# Changing a nanobody against a Pseudoalteromonas DUF3293 protein

Target, a DUF3293 domain-containing protein from Pseudoalteromonas: MNDIDKNVKSDFIPTSLWHSYKDVYFYPFSPIAHYINGAIISLWNPHADILSRKENKLTEQKNITSLSRLNVPIHYLFGGNHDMSYRELSISVDISLQLAQKISIRFNQRAFYFLDNNRITLYNSDNLEQNCVLDTLFTSRINRMTLPIKNTAQI

Starting nanobody, numbered sequentially along the chain: QVQLVESGGGLVQAGGSLRLSCAASGFTFSPLITHWYRQAPGKEREWVAAIDARLGFTHYADSVKGRFTISRDNAKNTVYLQMNSLKPEDTAVYYCNVQSVDDDNNLYTYWGQGTQVTVSA

Predicted starting complex, target first:
Amino acid sequence: MNDIDKNVKSDFIPTSLWHSYKDVYFYPFSPIAHYINGAIISLWNPHADILSRKENKLTEQKNITSLSRLNVPIHYLFGGNHDMSYRELSISVDISLQLAQKISIRFNQRAFYFLDNNRITLYNSDNLEQNCVLDTLFTSRINRMTLPIKNTAQI
Amino acid sequence: QVQLVESGGGLVQAGGSLRLSCAASGFTFSPLITHWYRQAPGKEREWVAAIDARLGFTHYADSVKGRFTISRDNAKNTVYLQMNSLKPEDTAVYYCNVQSVDDDNNLYTYWGQGTQVTVSA
Repeated sequence: MNDIDKNVKSDFIPTSLWHSYKDVYFYPFSPIAHYINGAIISLWNPHADILSRKENKLTEQKNITSLSRLNVPIHYLFGGNHDMSYRELSISVDISLQLAQKISIRFNQRAFYFLDNNRITLYNSDNLEQNCVLDTLFTSRINRMTLPIKNTAQI
Repeated sequence: QVQLVESGGGLVQAGGSLRLSCAASGFTFSPLITHWYRQAPGKEREWVAAIDARLGFTHYADSVKGRFTISRDNAKNTVYLQMNSLKPEDTAVYYCNVQSVDDDNNLYTYWGQGTQVTVSA
């Protein structure tokens, strides 16, 4: 705890939001073995309810482009709720916890996931001391069902 | 509509080379990632390689690292798989797979019909 955020919100994530982050499921785009180590970080703008759909996509593209300097593999997946009715495009990248924190902050994410051989730890991006080892492994949180349609024009 | 057409398969002697192509057309939203998969008779489909459409980053299965190279020609909207030092165990039908994501995070997955690669001893 330091004095840098005297006029900014608390560096701890409120209980209800923290519980929401703990109840996470994943939909990988590539073989599962690519995701079991390193960081999972959302590309979704946390102010999405304020921004237009186009603005959110531009932010996503900007964040992806910023990763070009890592020179490490990047794998895409969705992170979301159990049935994926809510889902965010995310990346998996096998990097250090410290670099994962820096990237998560740059992407304006309050939290990120860090995997160590299939074990998931949820971290507060602004305070790594707030963390939780999740009660199930990454592979137990994979949803392979048909993804629901998210726009207003239903098929 | 979206079409993926694989080509370049055939019969080759062990140690030989082939170049597979996956020509793509008809996308409403830009592709995010292109994969190559392969499936030998009686075996499960196996992931081989991928190329990221936005960053151009490539990935390979351990069984093909150093022998196969995935690449992209944006002008032709085509992804290639250069296969060198081929082994009989590389014999399979090779499939191109493309995934794209729209503005609402709907995932679209497309498969080609496949191209046969046969490597004789």

All structures and binding outcomes here are computed predictions, not laboratory measurements.

Variant 1. With N105F, the binder is predicted to form its complex less readily. In CDR3, N105 rests against the target's F78 and makes two hydrogen bonds with target R87, one through its own backbone and one to the backbone of R87. Phenylalanine reaches target W44, N151 and Q154 but keeps only the first bond, and binder N106 loses a bond to the target's K150 backbone. The added bulk apparently cannot make up for the missing polar contacts, so the starting design remains the baseline.

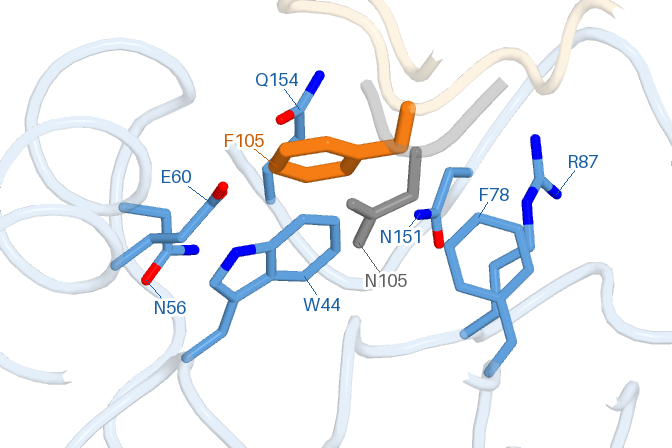
N105F near target W44, F78 and R87, with the old side chain gray, the new one orange and target residues blue. Dashes in these pictures mark polar contacts in a single prediction; a bond that most other predictions lack is treated as absent in the text.

Variant 2. If D52M is applied, predicted binding drops sharply. D52, in CDR2, touches and hydrogen-bonds to Y76 on a target strand. With methionine there is no reliable pose from which to read new contacts, but a longer, nonpolar side chain is plausibly a poor substitute for a compact hydrogen-bond acceptor. D52 stays.

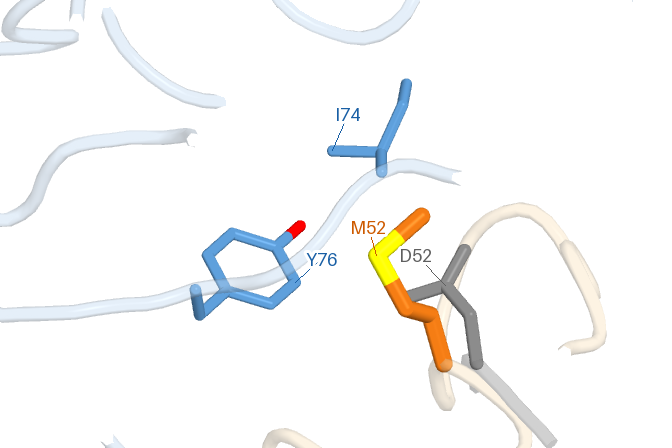
D52M with target I74 and Y76.

Variant 3. L32Y is predicted to be roughly neutral for affinity. The CDR1 leucine sits against target F29, Y76 and L89. Tyrosine gives up F29, keeps the other two and adds hydrogen bonds to target K57 and E60. Trading a hydrophobic contact for polar ones seems to come out even, and the change is not kept.

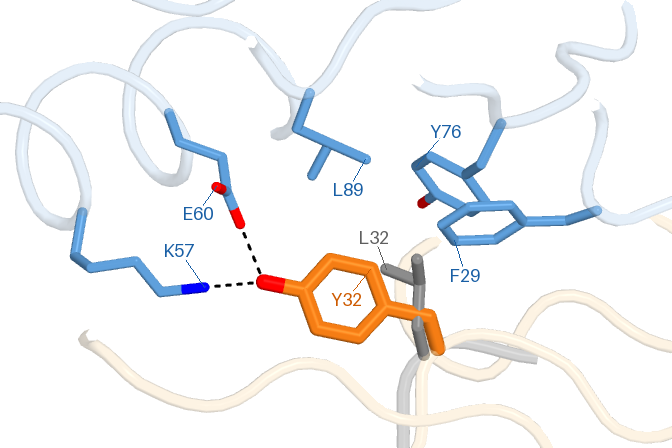
L32Y among target F29, K57, E60, Y76 and L89.

Variant 4. Checked computationally, R54I looks like an upgrade. The CDR2 arginine forms a salt bridge with target E60 and touches I64 on a target helix, but it also holds its positive charge close to target K57. Isoleucine keeps the I64 contact, and neighboring binder L55 picks up target T65. Removing the repulsion and facing I64 with a hydrophobic group probably outweighs the lost salt bridge. This variant becomes the baseline.

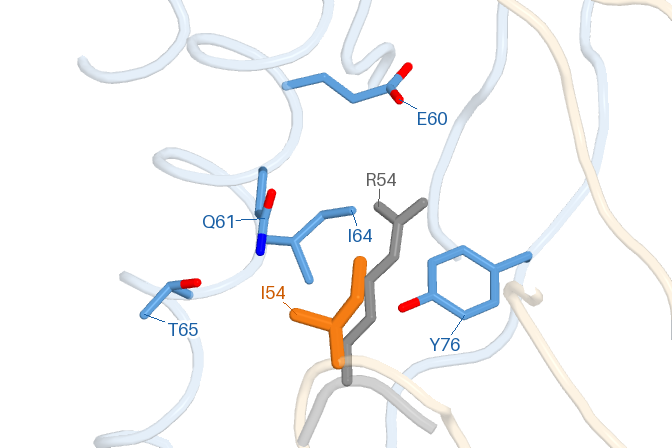
R54I beside target E60, Q61, I64 and T65.

Variant 5. With D104S, the complex is expected to form about as readily as the baseline's. This CDR3 position exchanges a salt bridge to target R53 for a hydrogen bond to target Q154 and another from its own backbone to target N151. Nearby, binder Q99 replaces H35 in bonding to the target's F29 backbone. The salt bridge appears replaceable, but with no net gain D104 stays.

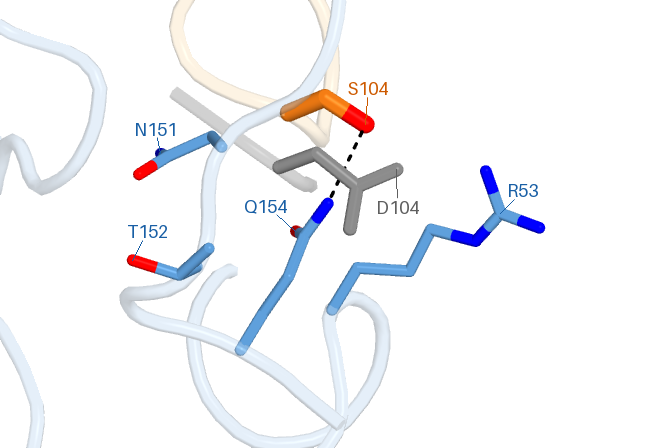
D104S near target R53, N151 and Q154.

Variant 6. Applying L32I leaves predicted binding flat. Isoleucine touches the same target residues as the CDR1 leucine: F29, Y76 and L89. The two side chains match in size and are both hydrophobic, and this patch seems indifferent to where they branch. The baseline is unchanged.

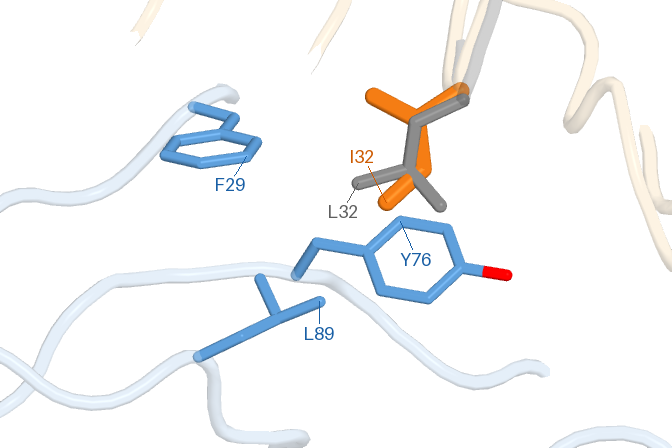
L32I against target F29, Y76 and L89.

Variant 7. L55I also comes out about neutral for predicted affinity. In CDR2, L55 lies against target I64, T65, S68 and I74. Isoleucine holds only T65 and S68, while binder I33 gains a contact with target Y76. The lost packing may be minor or may be offset by that gain. L55 is retained.

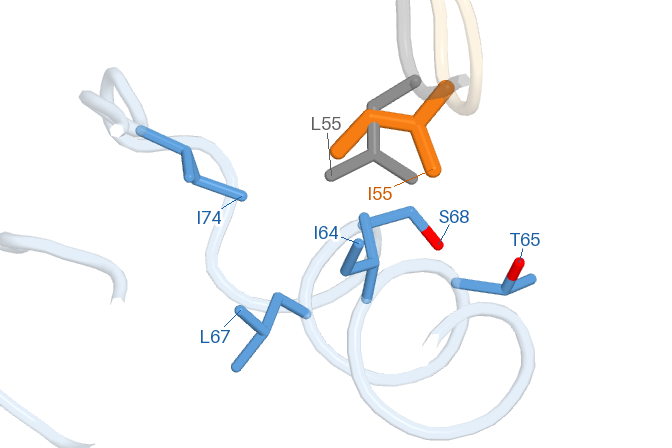
L55I with target I64, T65, S68 and I74.

Variant 8. Modelling I33K suggests a better binder. The CDR1 isoleucine only grazes target S30. Lysine lies along target Y76 and hydrogen-bonds to target H75 and the backbone of I74. Binder F57 also gains target S68, and Q99 takes over the bond to the target's F29 backbone as H35 lets go. Lysine likely suits this site because its long hydrocarbon stem can pack on a ring while its amino group reaches a backbone carbonyl. The baseline now carries R54I+I33K.

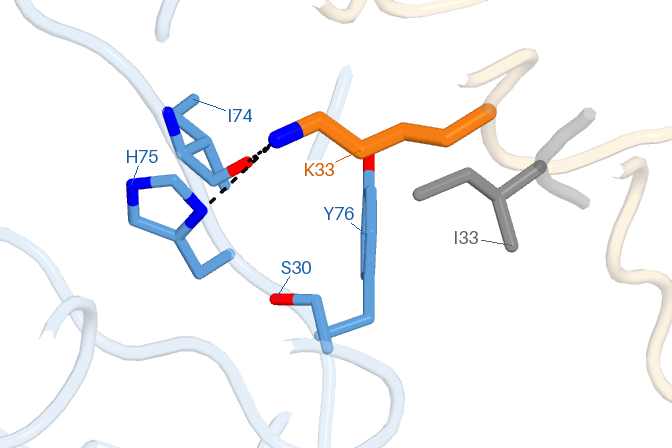
I33K with target S30, I74, H75 and Y76.

Variant 9. If the binder takes L32I+T109N, its complex is predicted to form more readily. In CDR1, I32 keeps target F29 and Y76 but loses L89, and binder K33 drops its bond to target H75. Position 109, in CDR3, has no lasting target contact as either residue. These contacts do not explain the gain. L32I alone was neutral on an earlier baseline, but T109N is never tried alone, so neither can take the credit. Both enter the baseline.

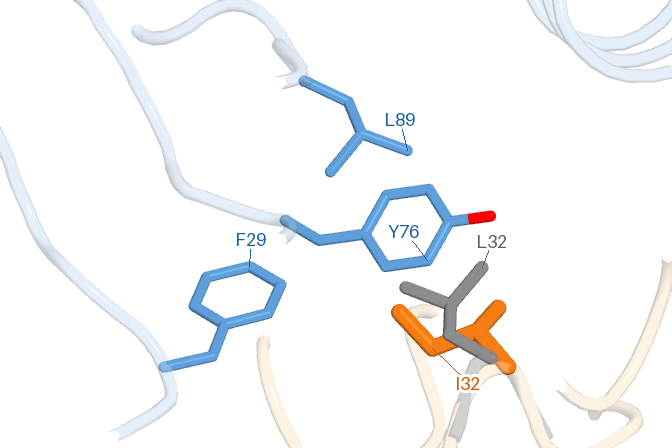
L32I, one of the two changes, with target F29, Y76 and L89.

Variant 10. Under N105S, predicted binding goes down. Serine keeps the asparagine's packing on target W44, F78 and R87 and adds hydrogen bonds to target N151 and Q154. Like phenylalanine, however, it loses the bond to the R87 backbone. Binder K33 regains target H75, but binder D52, V101 and D103 lose packing on target Y76, F78 and R53, respectively. Which hydrogen bond this CDR3 position makes seems to matter more than how many. N105 stays.

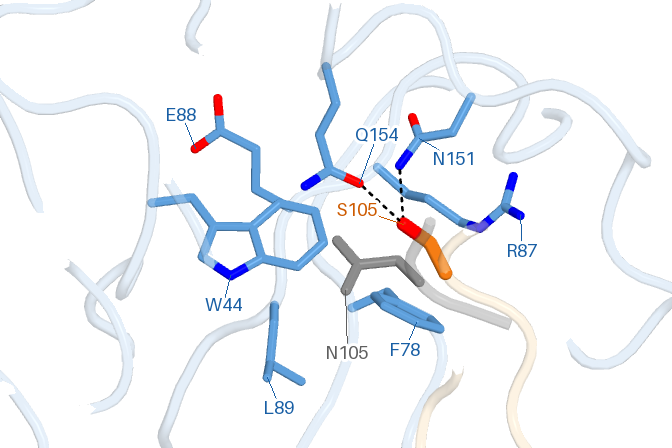
N105S among target W44, F78, R87, N151 and Q154.

Variant 11. N105P is predicted to reduce affinity greatly. Proline loses both bonds to target R87 and all the asparagine's packing, touching target I149 instead. The pose shifts too: binder framework residues Y37 and W47 leave target P31, and W47 leaves H34, despite a few new contacts elsewhere. Proline has no backbone NH to donate and restricts the loop's shape, either of which could dislodge CDR3. The baseline stands.

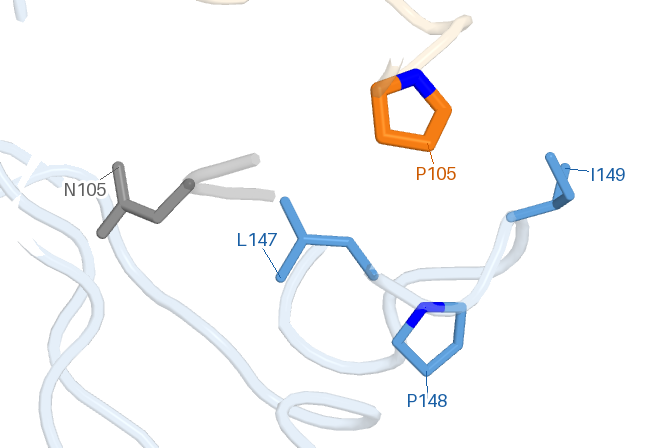
N105P near target L147, P148 and I149, with the old binder laid onto the new pose.

Variant 12. Checked in silico, F57T+N105Y looks like a large downgrade. In CDR2, F57 covers target S68, N71 and I74, whereas the smaller threonine makes no stable contact. In CDR3, Y105 keeps target W44 and F78, reaches L89 and hydrogen-bonds to E60, but it too lacks the bond to the R87 backbone. Binder V101 and D103 lose packing as well. Either change could be responsible, and neither is kept.

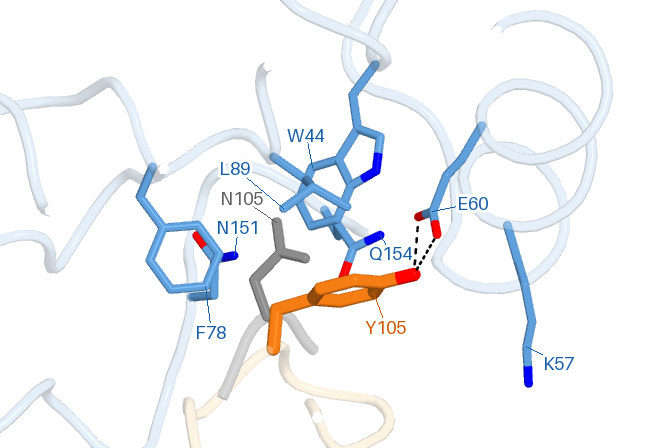
N105Y, one of the two changes, with target W44, E60, F78 and L89.

Variant 13. With H59T, the complex should form about as readily, according to the prediction. The CDR2 histidine touches target H34, P73 and H75, and threonine reaches only P73. Binder Y37 loses target P31, while D104 gains a bond to the target's N151 backbone. The ring's extra contacts seem to contribute little on balance, but the baseline keeps H59.

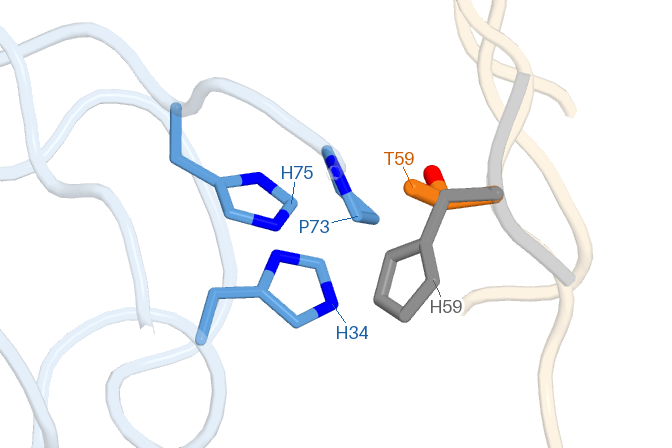
H59T beside target H34, P73 and H75.

Variant 14. If D102N is applied, computed binding stays level. Both residues at this CDR3 position merely brush target K57, which may be why removing the negative charge matters so little. Binder N106 gains a bond to the target's I149 backbone, and Q99 loses its packing on target F29. The change is not carried forward.

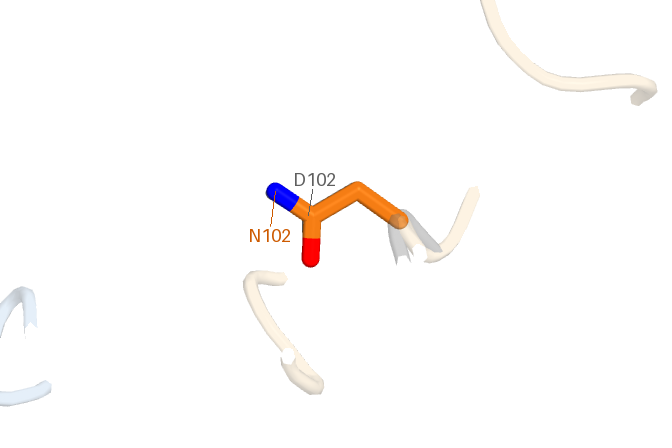
D102N, with no target residue close enough to be drawn.

Variant 15. The prediction for L107F is essentially no change in affinity. Leucine and phenylalanine at this CDR3 position both lie against the target's aromatic Y27, F29 and F78. Leucine apparently covers that patch well enough that a ring adds nothing, and L107 stays.

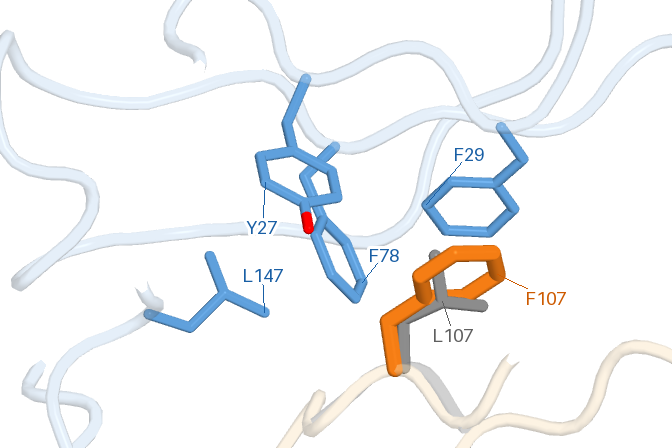
L107F against target Y27, F29 and F78.

The best design overall is variant 9, which carries L32I+I33K+R54I+T109N. It is predicted to bind far better than the starting nanobody, with a confidently modelled interface.

Final sequence: QVQLVESGGGLVQAGGSLRLSCAASGFTFSPIKTHWYRQAPGKEREWVAAIDAILGFTHYADSVKGRFTISRDNAKNTVYLQMNSLKPEDTAVYYCNVQSVDDDNNLYNYWGQGTQVTVSA

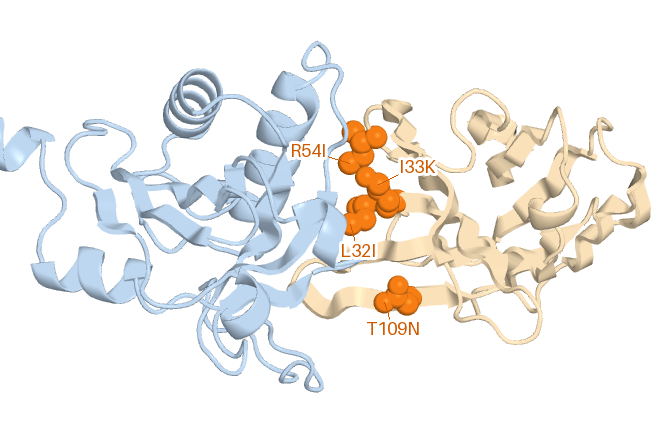
The whole final complex, with the target pale blue, the binder pale orange and side chains that differ from the start as orange spheres.

The predictions favor a binder that pairs hydrophobic coverage of the target's aromatic residues with a few well-placed hydrogen bonds. Binder D52 should keep its bond to target Y76, with a lysine at 33 packing on the same ring and reaching the I74 backbone. Binder position 105 favors asparagine, the only residue tried there that makes both bonds to target R87. Opposite target I64, binder position 54 does better with isoleucine than with arginine.

Around these, binder I32, V101 and L107 cover the target patch formed by Y27, F29, Y76 and F78, and larger rings at 32 or 107 bring no predicted gain. Binder L55 and F57 lie over the target region from I64 to I74, framework Y37 and W47 meet target P31, and D103 pairs with target R53. Binder positions 55, 59, 102 and 104 each tolerate the one alternative tried, while the value of N109 is unexplained.

The predictions argue against methionine at binder position 52, a positive charge at 54 near target K57, and replacing N105, especially with proline. Shrinking F57 is suspect, though it is tried only alongside another change.